# Side-chain substitutions in a nanobody against a TnsA domain protein

The target was a bacterial TnsA endonuclease C-terminal domain-containing protein.

Target sequence: KKKLAEDWDKLKPKFRAAHRYAADKGWKFKIISETRLYDQYWENINFLKKFRRSHIDAVDQQLLLDTLQKLGQSTINQLPAHLFKDKTNVLKGIHQVWALVAKRMIACDLYCPLTAETVIWVNQNDAFVRNI

Starting nanobody, numbered sequentially rather than by an antibody scheme: EVQLQASGGGLVQPGGSLRLSCAASGITLSDYHTSWYRQAPGKQREVVATIIPGGIPFYQDSVEGRFTISRDMAKNTVYLQMNSLKPEDTAVYFCNAQDFDDEDENYWGQGTQVTVSS

Backbone model:
């Protein structure tokens, strides 16, 4: 939902006084920055939808999660490279890590651009819910 | 029928640039891991760059910063822009489209020769 800037004109009577105060205190810059973070979040959610239904090999899932838990954190690129020697298996591993992020078993900062270097860690809260 | 048609190879001097293209028919590339592989004489085929569904690129260390993988979705085409070419980049380059959720969907293009020589 990228509607804050698009809804501004609809709400401008209520925002006219707030807009003047925000300009004095840098509020306009803060709103623009928050809209950019919200757009980034939506872009990342849409990216993850491509992996939501992806198959994850059960042995690979256990290895990826156990290894990530022992490391504390890793990156998208580095975690599968830690486990797999063959480059094709590393690519499959990257796919499966993104699938685990989409299924909320692995966490990352969804307000940053997602890249090969995105930092990841095990999402402890979702693991309990999924096991029930 | 799925077809991947790679082109753009050639002979270039060190420091030069080439752009490889791989046009796809029969599949929509945005649904696939799309990769460029290369194979030098006497060596195993290796992945050079990959762009995954959703558009995140991944690169082999030896080419990062010099090569850029990209897609044009309207043309259903993946590109490899190769800058600052070195003699060790000499190889036959292949494009690949693979769906890791369906093992039957692993498609290869024909190779295109890249030669970097004085």
């Amino acid at each position: 939902k990228k509607k804050l800037a698009e809804d501004w004109d609809k709400l401008k009577p209520k925002f006219r006084a707030a807009h003047r105060y925000a300009a004095d205190k840098g509020w306009k810059f803060k709103i623009i920055s928050e809209t950019r973070l919200y757009d980034q979040y939506w872009e990342n959610i849409n990216f993850l939808k491509k992996f939501r239904r992806s198959h994850i090999d059960a042995v690979d899932q256990q290895l990826l999660l156990d290894t990530l838990q022992k490391l504390g954190q890793s990156t998208i690129n580095q975690l599968p490279a830690h486990l797999f020697k063959d480059k094709t298996n590393v690519l499959k591993g990257i796919h499966q890590v993104w699938a685990l992020v989409a299924k909320r078993m692995i966490a990352c900062d969804l307000y940053c651009p997602l890249t090969a270097e995105t930092v990841i860690w095990v999402n402890q809260n979702d693991a309990f819910v999924r096991n029930i | 029928e799925v077809q991947l048609q790679a082109s753009g190879g050639g002979l270039v001097q060190p420091g030069g640039s080439l752009r490889l293209s791989c046009a796809a028919s029969g599949i929509t590339l945005s649904d696939y891991h799309t990769s460029w592989y290369r194979q030098a004489p006497g060596k195993q085929r290796e992945v050079v760059a990959t762009i995954i569904p959703g558009g995140i690129p991944f690169y082999q260390d030896s080419v990062e910063g010099r090569f850029t993988i990209s897609r044009d979705m309207a043309k259903n085409t993946v590109y490899l822009q190769m800058n600052s070419l070195k003699p060790e980049d000499t190889a036959v380059y292949f494009c690949n489209a693979q769906d890791f959720d369906d093992e039957d969907e692993n498609y290869w293009g024909q190779g295109t020769q890249v030669t970097v020589s004085s």

Every structure and outcome here was computed, not measured in an assay.

## Mutant 1

The binder received glycine in place of Glu105, a CDR3 residue with no lasting target contact. With this substitution included, it was predicted to track the starting design closely. Glycine made no contact either, which probably explained the indifference. The starting design remained the current lead.

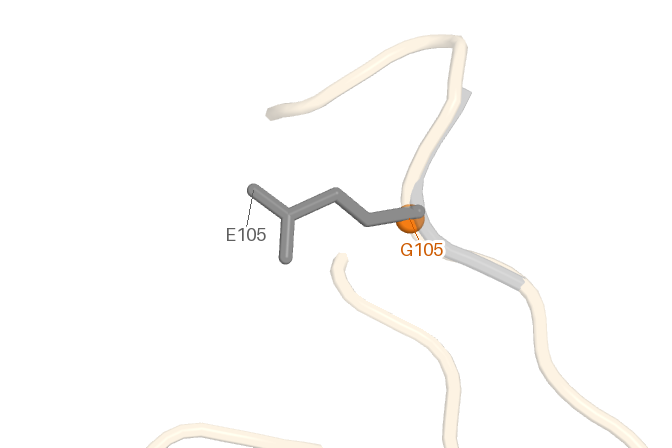
Glycine in place of binder Glu105, with no target residue near enough to draw; close-ups show old side chains in gray, new ones in orange and target residues in blue. Here and below, any dashes link polar atoms that lie close in one sampled model; the description keeps to bonds found in a majority of the models.

## Mutant 2

CDR2 received glutamine in place of Gly54, which grazed the target's Phe47 and Lys50, and asparagine in place of Phe58, which packed against its Ile76, Ile94 and Ala116. Incorporating both sharply reduced predicted affinity, and they were dropped. No reliable binding pose emerged. Removing a ring from a hydrophobic patch may have hurt, as may crowding at position 54.

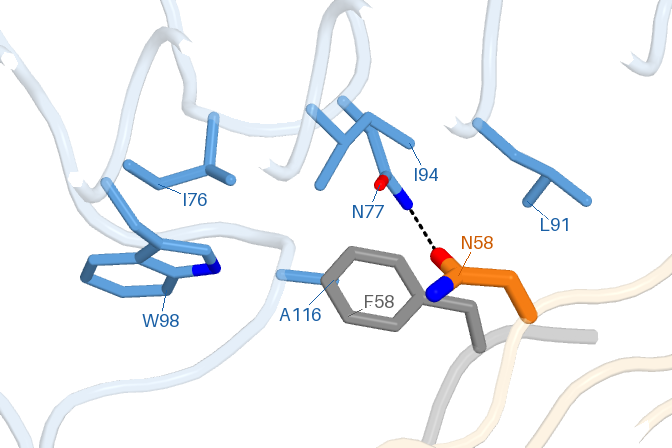
Asparagine in place of binder Phe58, with target Ile76, Ile94 and Ala116.

## Mutant 3

This mutant had tyrosine in place of Phe58, the ring on that patch, and isoleucine in place of Gln98, a CDR3 residue without steady contacts. Introducing the pair increased predicted affinity, giving a new current lead. Tyr58 kept the packing and added a hydrogen bond to the target's Trp98, while the binder's Ile98 made no steady contact. The added hydroxyl was the likelier cause, though it was not tested alone.

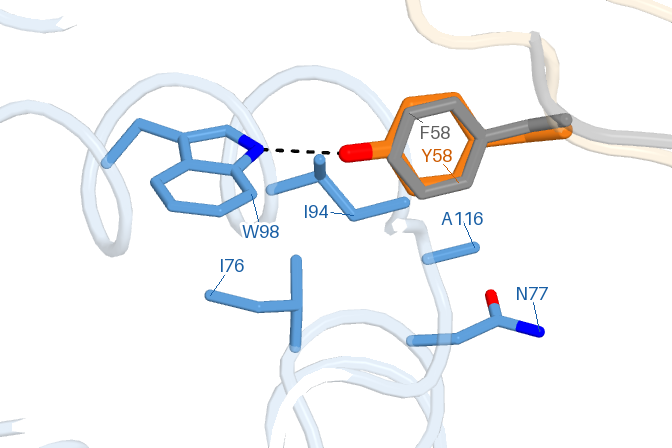
Tyrosine in place of binder Phe58, with target Ile76, Ile94, Trp98 and Ala116.

## Mutant 4

CDR1 received phenylalanine in place of His33, which packed against and hydrogen-bonded to the target's His95. With it, the binder was expected to outbind the current lead, and it took over that role. Phe33 gave up the hydrogen bond but packed against both His95 and Phe51 of the target. Broader aromatic contact apparently outweighed the polar bond.

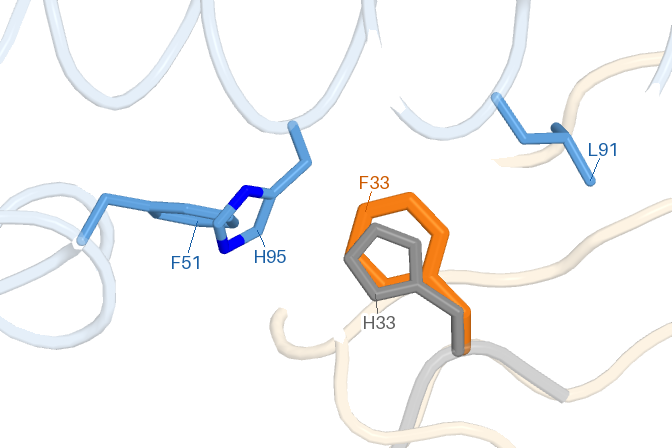
Phenylalanine in place of binder His33, with target Phe51 and His95.

## Mutant 5

CDR3 received tyrosine in place of Phe100, which lay against the target's Leu91, Lys92 and His95. Valine in place of Thr34, proline in place of Glu103 and glycine in place of Glu105 changed positions without steady contacts. Incorporating all four boosted predicted affinity, and this mutant became the current lead. Tyr100 kept the same partners and the others gained none, so contacts did not explain the improvement.

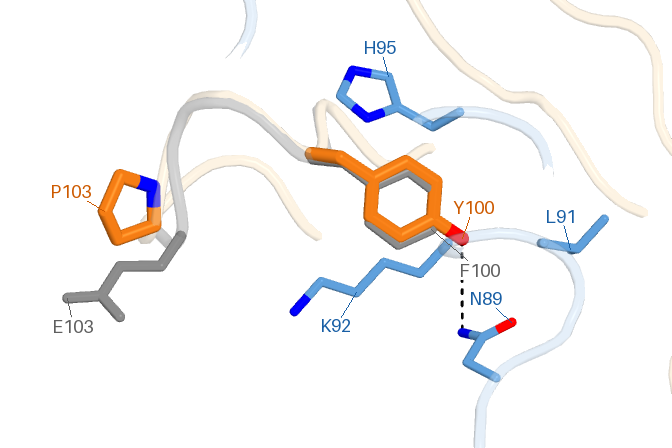
Tyrosine in place of binder Phe100 and proline in place of Glu103, with target Leu91, Lys92 and His95.

## Mutant 6

The binder's three contacting rings changed, with threonine in place of Phe33, histidine in place of Tyr58 and phenylalanine in place of Tyr100. Leucine in place of the noncontacting Asp31 accompanied them. Introducing these greatly decreased predicted affinity, and none was kept.

Thr33 lost the target's Phe51 and His95. His58 hydrogen-bonded to target Asn77 and retained Ile94 and Ala116, but lost Ile76 and Trp98. Phe100 packed as before and Leu31 made no steady contact, so the losses at 33 and 58 seemed the likeliest causes.

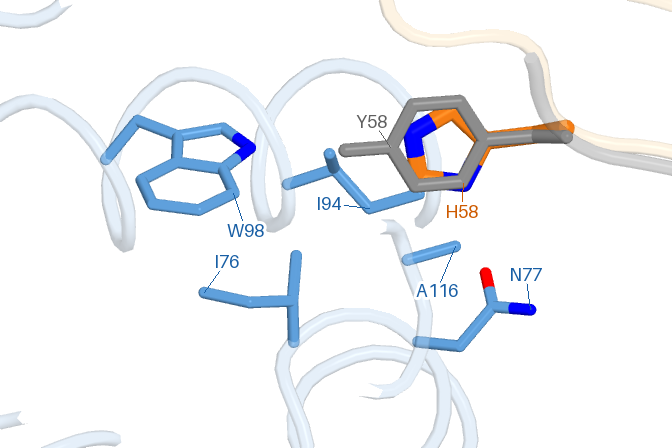
Histidine in place of binder Tyr58, with target Ile76, Asn77, Ile94 and Trp98.

## Mutant 7

The binder received arginine in place of Ser35, which brushed target Leu91; leucine in place of Ile52 and threonine in place of Gly54, both by target Phe47; and alanine in place of Tyr100, which rested on target Leu91, Lys92 and His95. So altered, it was predicted to underperform the current lead badly and was discarded. Its placement became uncertain. Alanine removed a broad packing surface and arginine brought bulky charge near a leucine, either of which could have contributed.

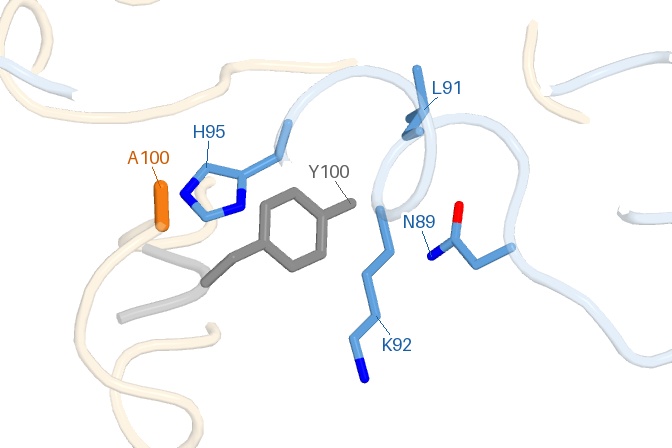
Alanine in place of binder Tyr100, laid onto the earlier pose, with target Leu91, Lys92 and His95.

## Mutant 8

The sole substitution was asparagine in place of Tyr58, which packed against the target's Ile76, Ile94 and Ala116 and hydrogen-bonded to its Trp98. Incorporating it reduced predicted affinity, so tyrosine stayed. Asn58 made only a hydrogen bond to target Asn77, while the binder's Ile52 gained contact with target Trp98. Evidently these could not replace the ring's interactions.

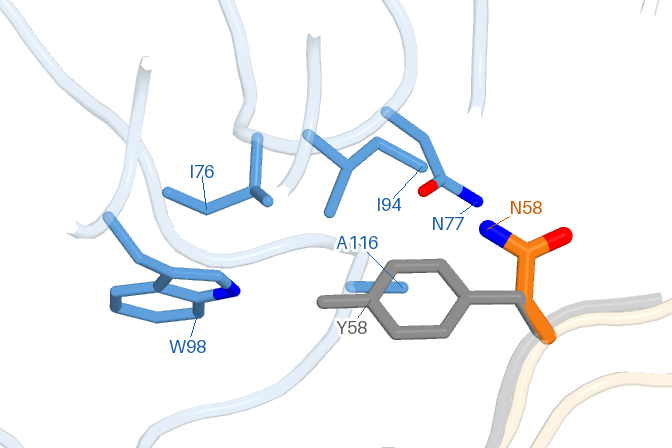
Asparagine in place of binder Tyr58, with target Ile76, Asn77, Ile94 and Trp98.

## Mutant 9

This mutant had tyrosine in place of Phe33, lysine in place of Thr50, leucine in place of Pro53 and leucine in place of Tyr100. The old residues touched, respectively, the target's Phe51 and His95; Leu91; Lys50; and Leu91, Lys92 and His95. Introducing the set severely decreased predicted affinity, and it was abandoned. No dependable pose was found. Lysine against the hydrophobic target Leu91 was one suspect among several.

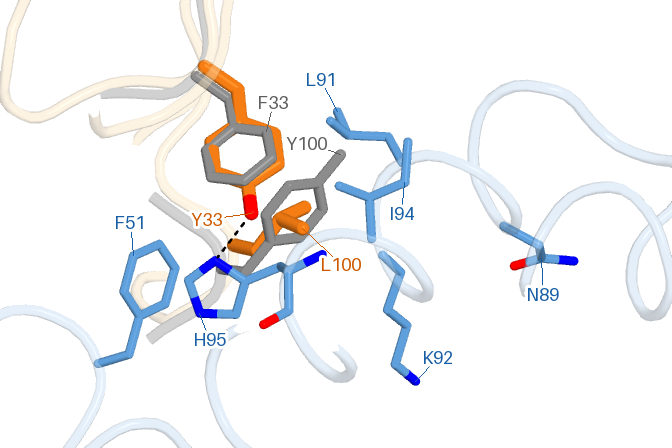
Leucine in place of binder Tyr100 and tyrosine in place of Phe33, with target Phe51, Leu91 and His95.

## Mutant 10

The binder received glutamate in place of Phe33, proline in place of Gly54, phenylalanine in place of Tyr100 and methionine in place of Ile56. That isoleucine nestled among the target's Phe47, Trp98, Leu114 and Thr115. With these included, the binder was expected to fall far behind the current lead, which stood. The complex could not be modelled confidently. Glutamate probably suited target Phe51 poorly, and proline may have distorted CDR2.

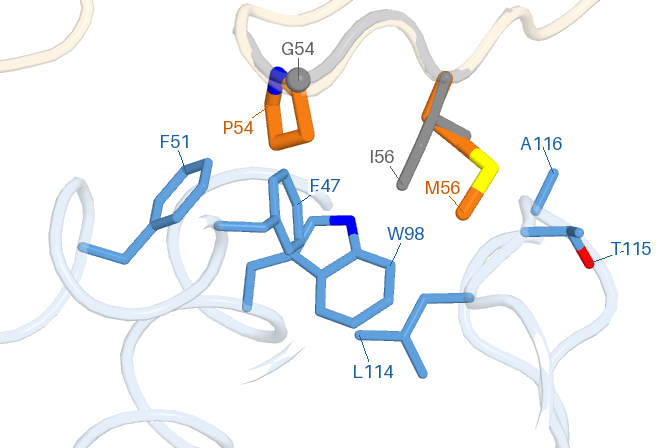
Methionine in place of binder Ile56 and proline in place of Gly54, laid onto the earlier pose, with target Phe47, Trp98 and Leu114.

## Mutant 11

The substitutions were tyrosine in place of Pro57, which skimmed target Ala116, and leucine in place of Tyr100, on the target's Leu91, Lys92 and His95. Incorporating them steeply reduced predicted affinity, and neither was retained. The pose was unresolved. Leucine may have been a poor stand-in for a flat ring, or losing proline may have loosened CDR2.

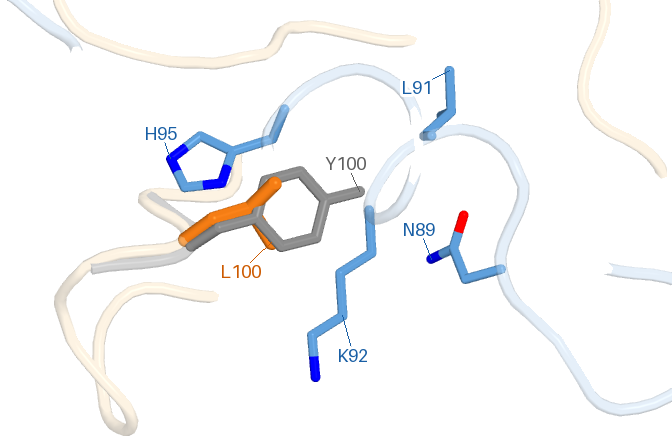
Leucine in place of binder Tyr100, laid onto the earlier pose, with target Leu91, Lys92 and His95.

## Mutant 12

The three contacting rings changed again, with isoleucine in place of Phe33, phenylalanine in place of Tyr58 and arginine in place of Tyr100, alongside alanine in place of the noncontacting Asp31. Introducing these greatly lowered predicted affinity, so the current lead stayed. No trustworthy pose remained. Two rings were gone, and arginine might have been repelled by the target's Lys92.

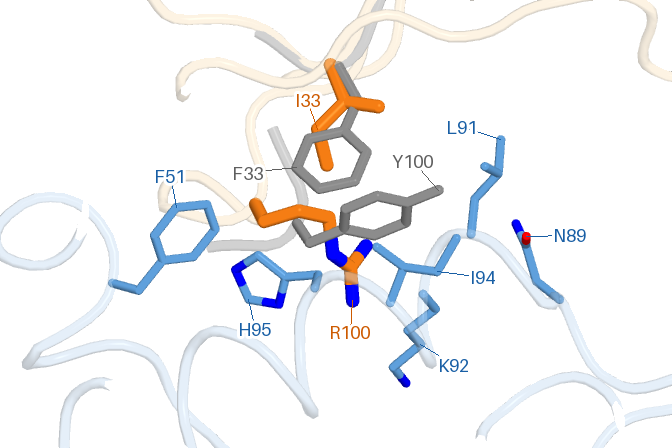
Arginine in place of binder Tyr100 and isoleucine in place of Phe33, laid onto the earlier pose, with target Phe51, Lys92 and His95.

## Mutant 13

The binder received leucine in place of Thr50, tryptophan in place of Ile56 and isoleucine in place of Tyr100, all packing positions. It also had tyrosine in place of Asp101, which hydrogen-bonded to the target's Ser54, His95 and His55 backbone. Carrying these, it was predicted to trail the current lead by far and was set aside. It found no convincing placement. Tyrosine was unlikely to reproduce aspartate's bonds, and tryptophan may have overfilled its site.

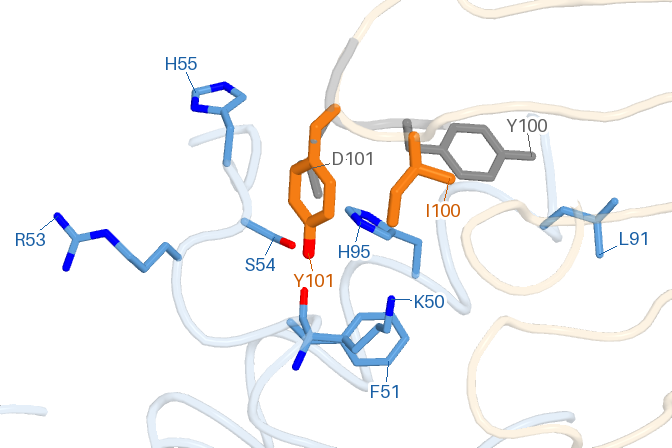
Tyrosine in place of binder Asp101 and isoleucine in place of Tyr100, laid onto the earlier pose, with target Ser54, His55 and His95.

## Mutant 14

CDR2 received leucine in place of Ile52 and arginine in place of Ile56, both on target Phe47, plus threonine in place of Pro57, beside target Ala116. CDR3 received lysine in place of Tyr100, on target Leu91, Lys92 and His95. Incorporating them drastically reduced predicted affinity, and all were dropped. The binding mode was unclear, plausibly because positive charges had entered two largely hydrophobic contacts.

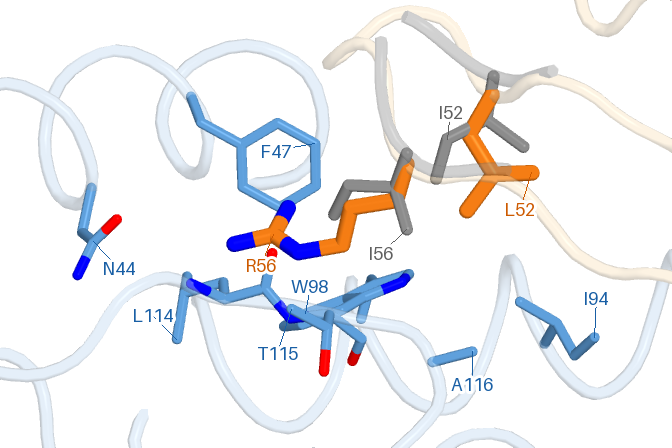
Arginine in place of binder Ile56 and leucine in place of Ile52, laid onto the earlier pose, with target Phe47, Trp98 and Leu114.

## Mutant 15

The binder received only asparagine in place of Gly54, which lightly touched target Phe47. Introducing it decreased predicted affinity, so glycine stayed. Asn54 packed against Phe47, while the binder's Ile56 lost that partner and gained target Ala116. The binder's Asp101 also lost its bond to the target's His55 backbone. The added side chain seemed to shift the binder off established contacts.

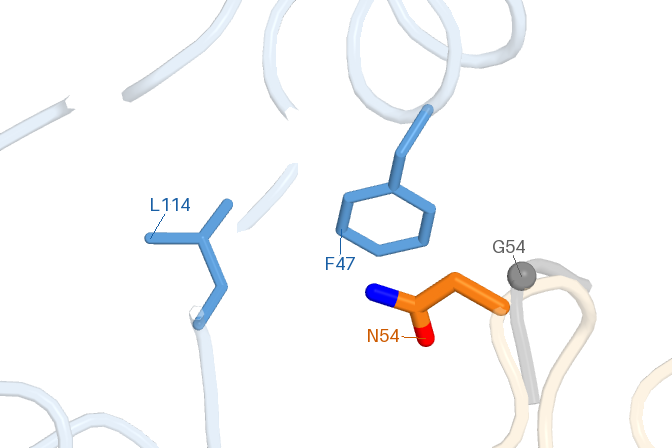
Asparagine in place of binder Gly54, with target Phe47 and Leu114.

## Mutant 16

The contacting rings traded hydroxyls, with tyrosine in place of Phe33, phenylalanine in place of Tyr58 and phenylalanine in place of Tyr100. Lysine in place of Pro57, near target Ala116, came too. With these included, the binder was predicted to underperform the current lead and was not kept.

Tyr33 hydrogen-bonded to target His95 but lost Phe51. Phe58 added packing on target Asn77 but lost the bond to Trp98, which the binder's Ile52 now touched. Contacts at 57 and 100 were unchanged. The two lost interactions matched those gained in mutants 3 and 4, suggesting that they mattered.

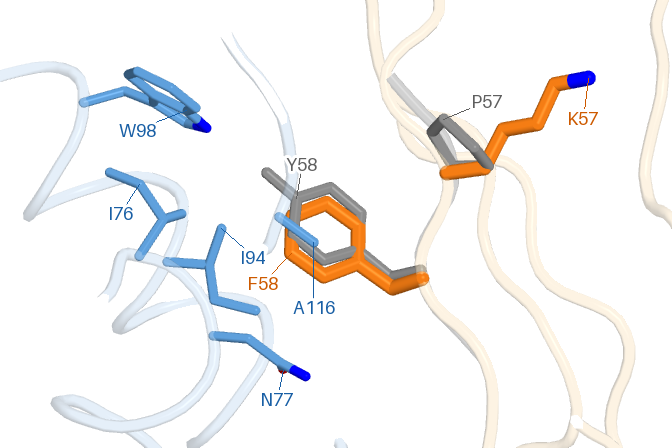
Phenylalanine in place of binder Tyr58 and lysine in place of Pro57, with target Asn77, Trp98 and Ala116.

## Mutant 17

The binder received tryptophan in place of Tyr58, on the target's Ile76 and Ile94 patch, and glutamine in place of Tyr100, on its Leu91, Lys92 and His95. Incorporating both sharply reduced predicted affinity, leaving the current lead in place. No credible pose was obtained. Tryptophan may have been too large, or glutamine too polar and flexible.

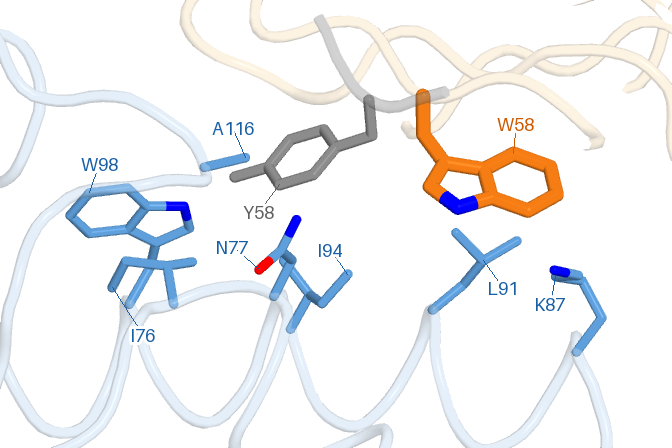
Tryptophan in place of binder Tyr58, with target Ile76, Ile94 and Trp98.

## What the target wanted

Mutant 5 was the best design overall, with a confidently modelled interface and predicted binding far better than the start. It carried the new residues Phe33, Val34, Tyr58, Ile98, Tyr100, Pro103 and Gly105.

Final sequence: EVQLQASGGGLVQPGGSLRLSCAASGITLSDYFVSWYRQAPGKQREVVATIIPGGIPYYQDSVEGRFTISRDMAKNTVYLQMNSLKPEDTAVYFCNAIDYDDPDGNYWGQGTQVTVSS

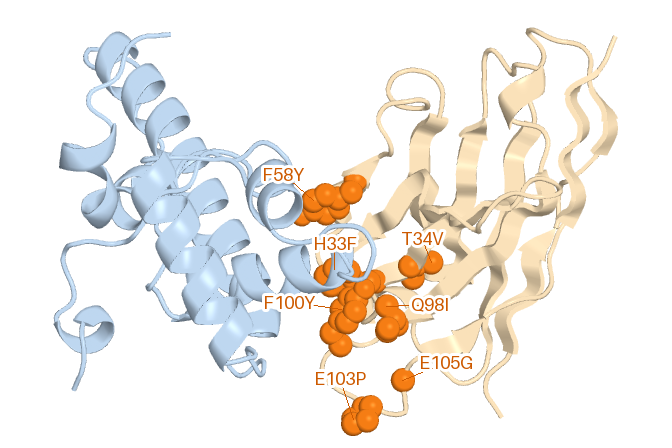
The final complex, with the target pale blue, the binder pale orange and side chains that differ from the start as orange spheres.

The predictions favored three aromatic binder residues: phenylalanine at 33 against target Phe51 and His95; tyrosine at 58 against target Ile76, Ile94 and Ala116, with a hydrogen bond to Trp98; and tyrosine at 100 against target Leu91, Lys92 and His95. Every mutant lacking a ring at 100 lost its pose, though each also had other substitutions.

The favored design also kept hydrophobic Ile52 and Ile56 on target Phe47, Thr50 on target Leu91, Pro53 on target Lys50, and Asp101 bonded to target Ser54, His55 and His95. These binder positions were varied only in combination. One possible repulsion, between binder Glu64 and target Glu117, went untested.

The predictions argued against adding a side chain at binder position 54, trading the ring at 58 for a small polar group and, less certainly, putting charges into the hydrophobic contacts.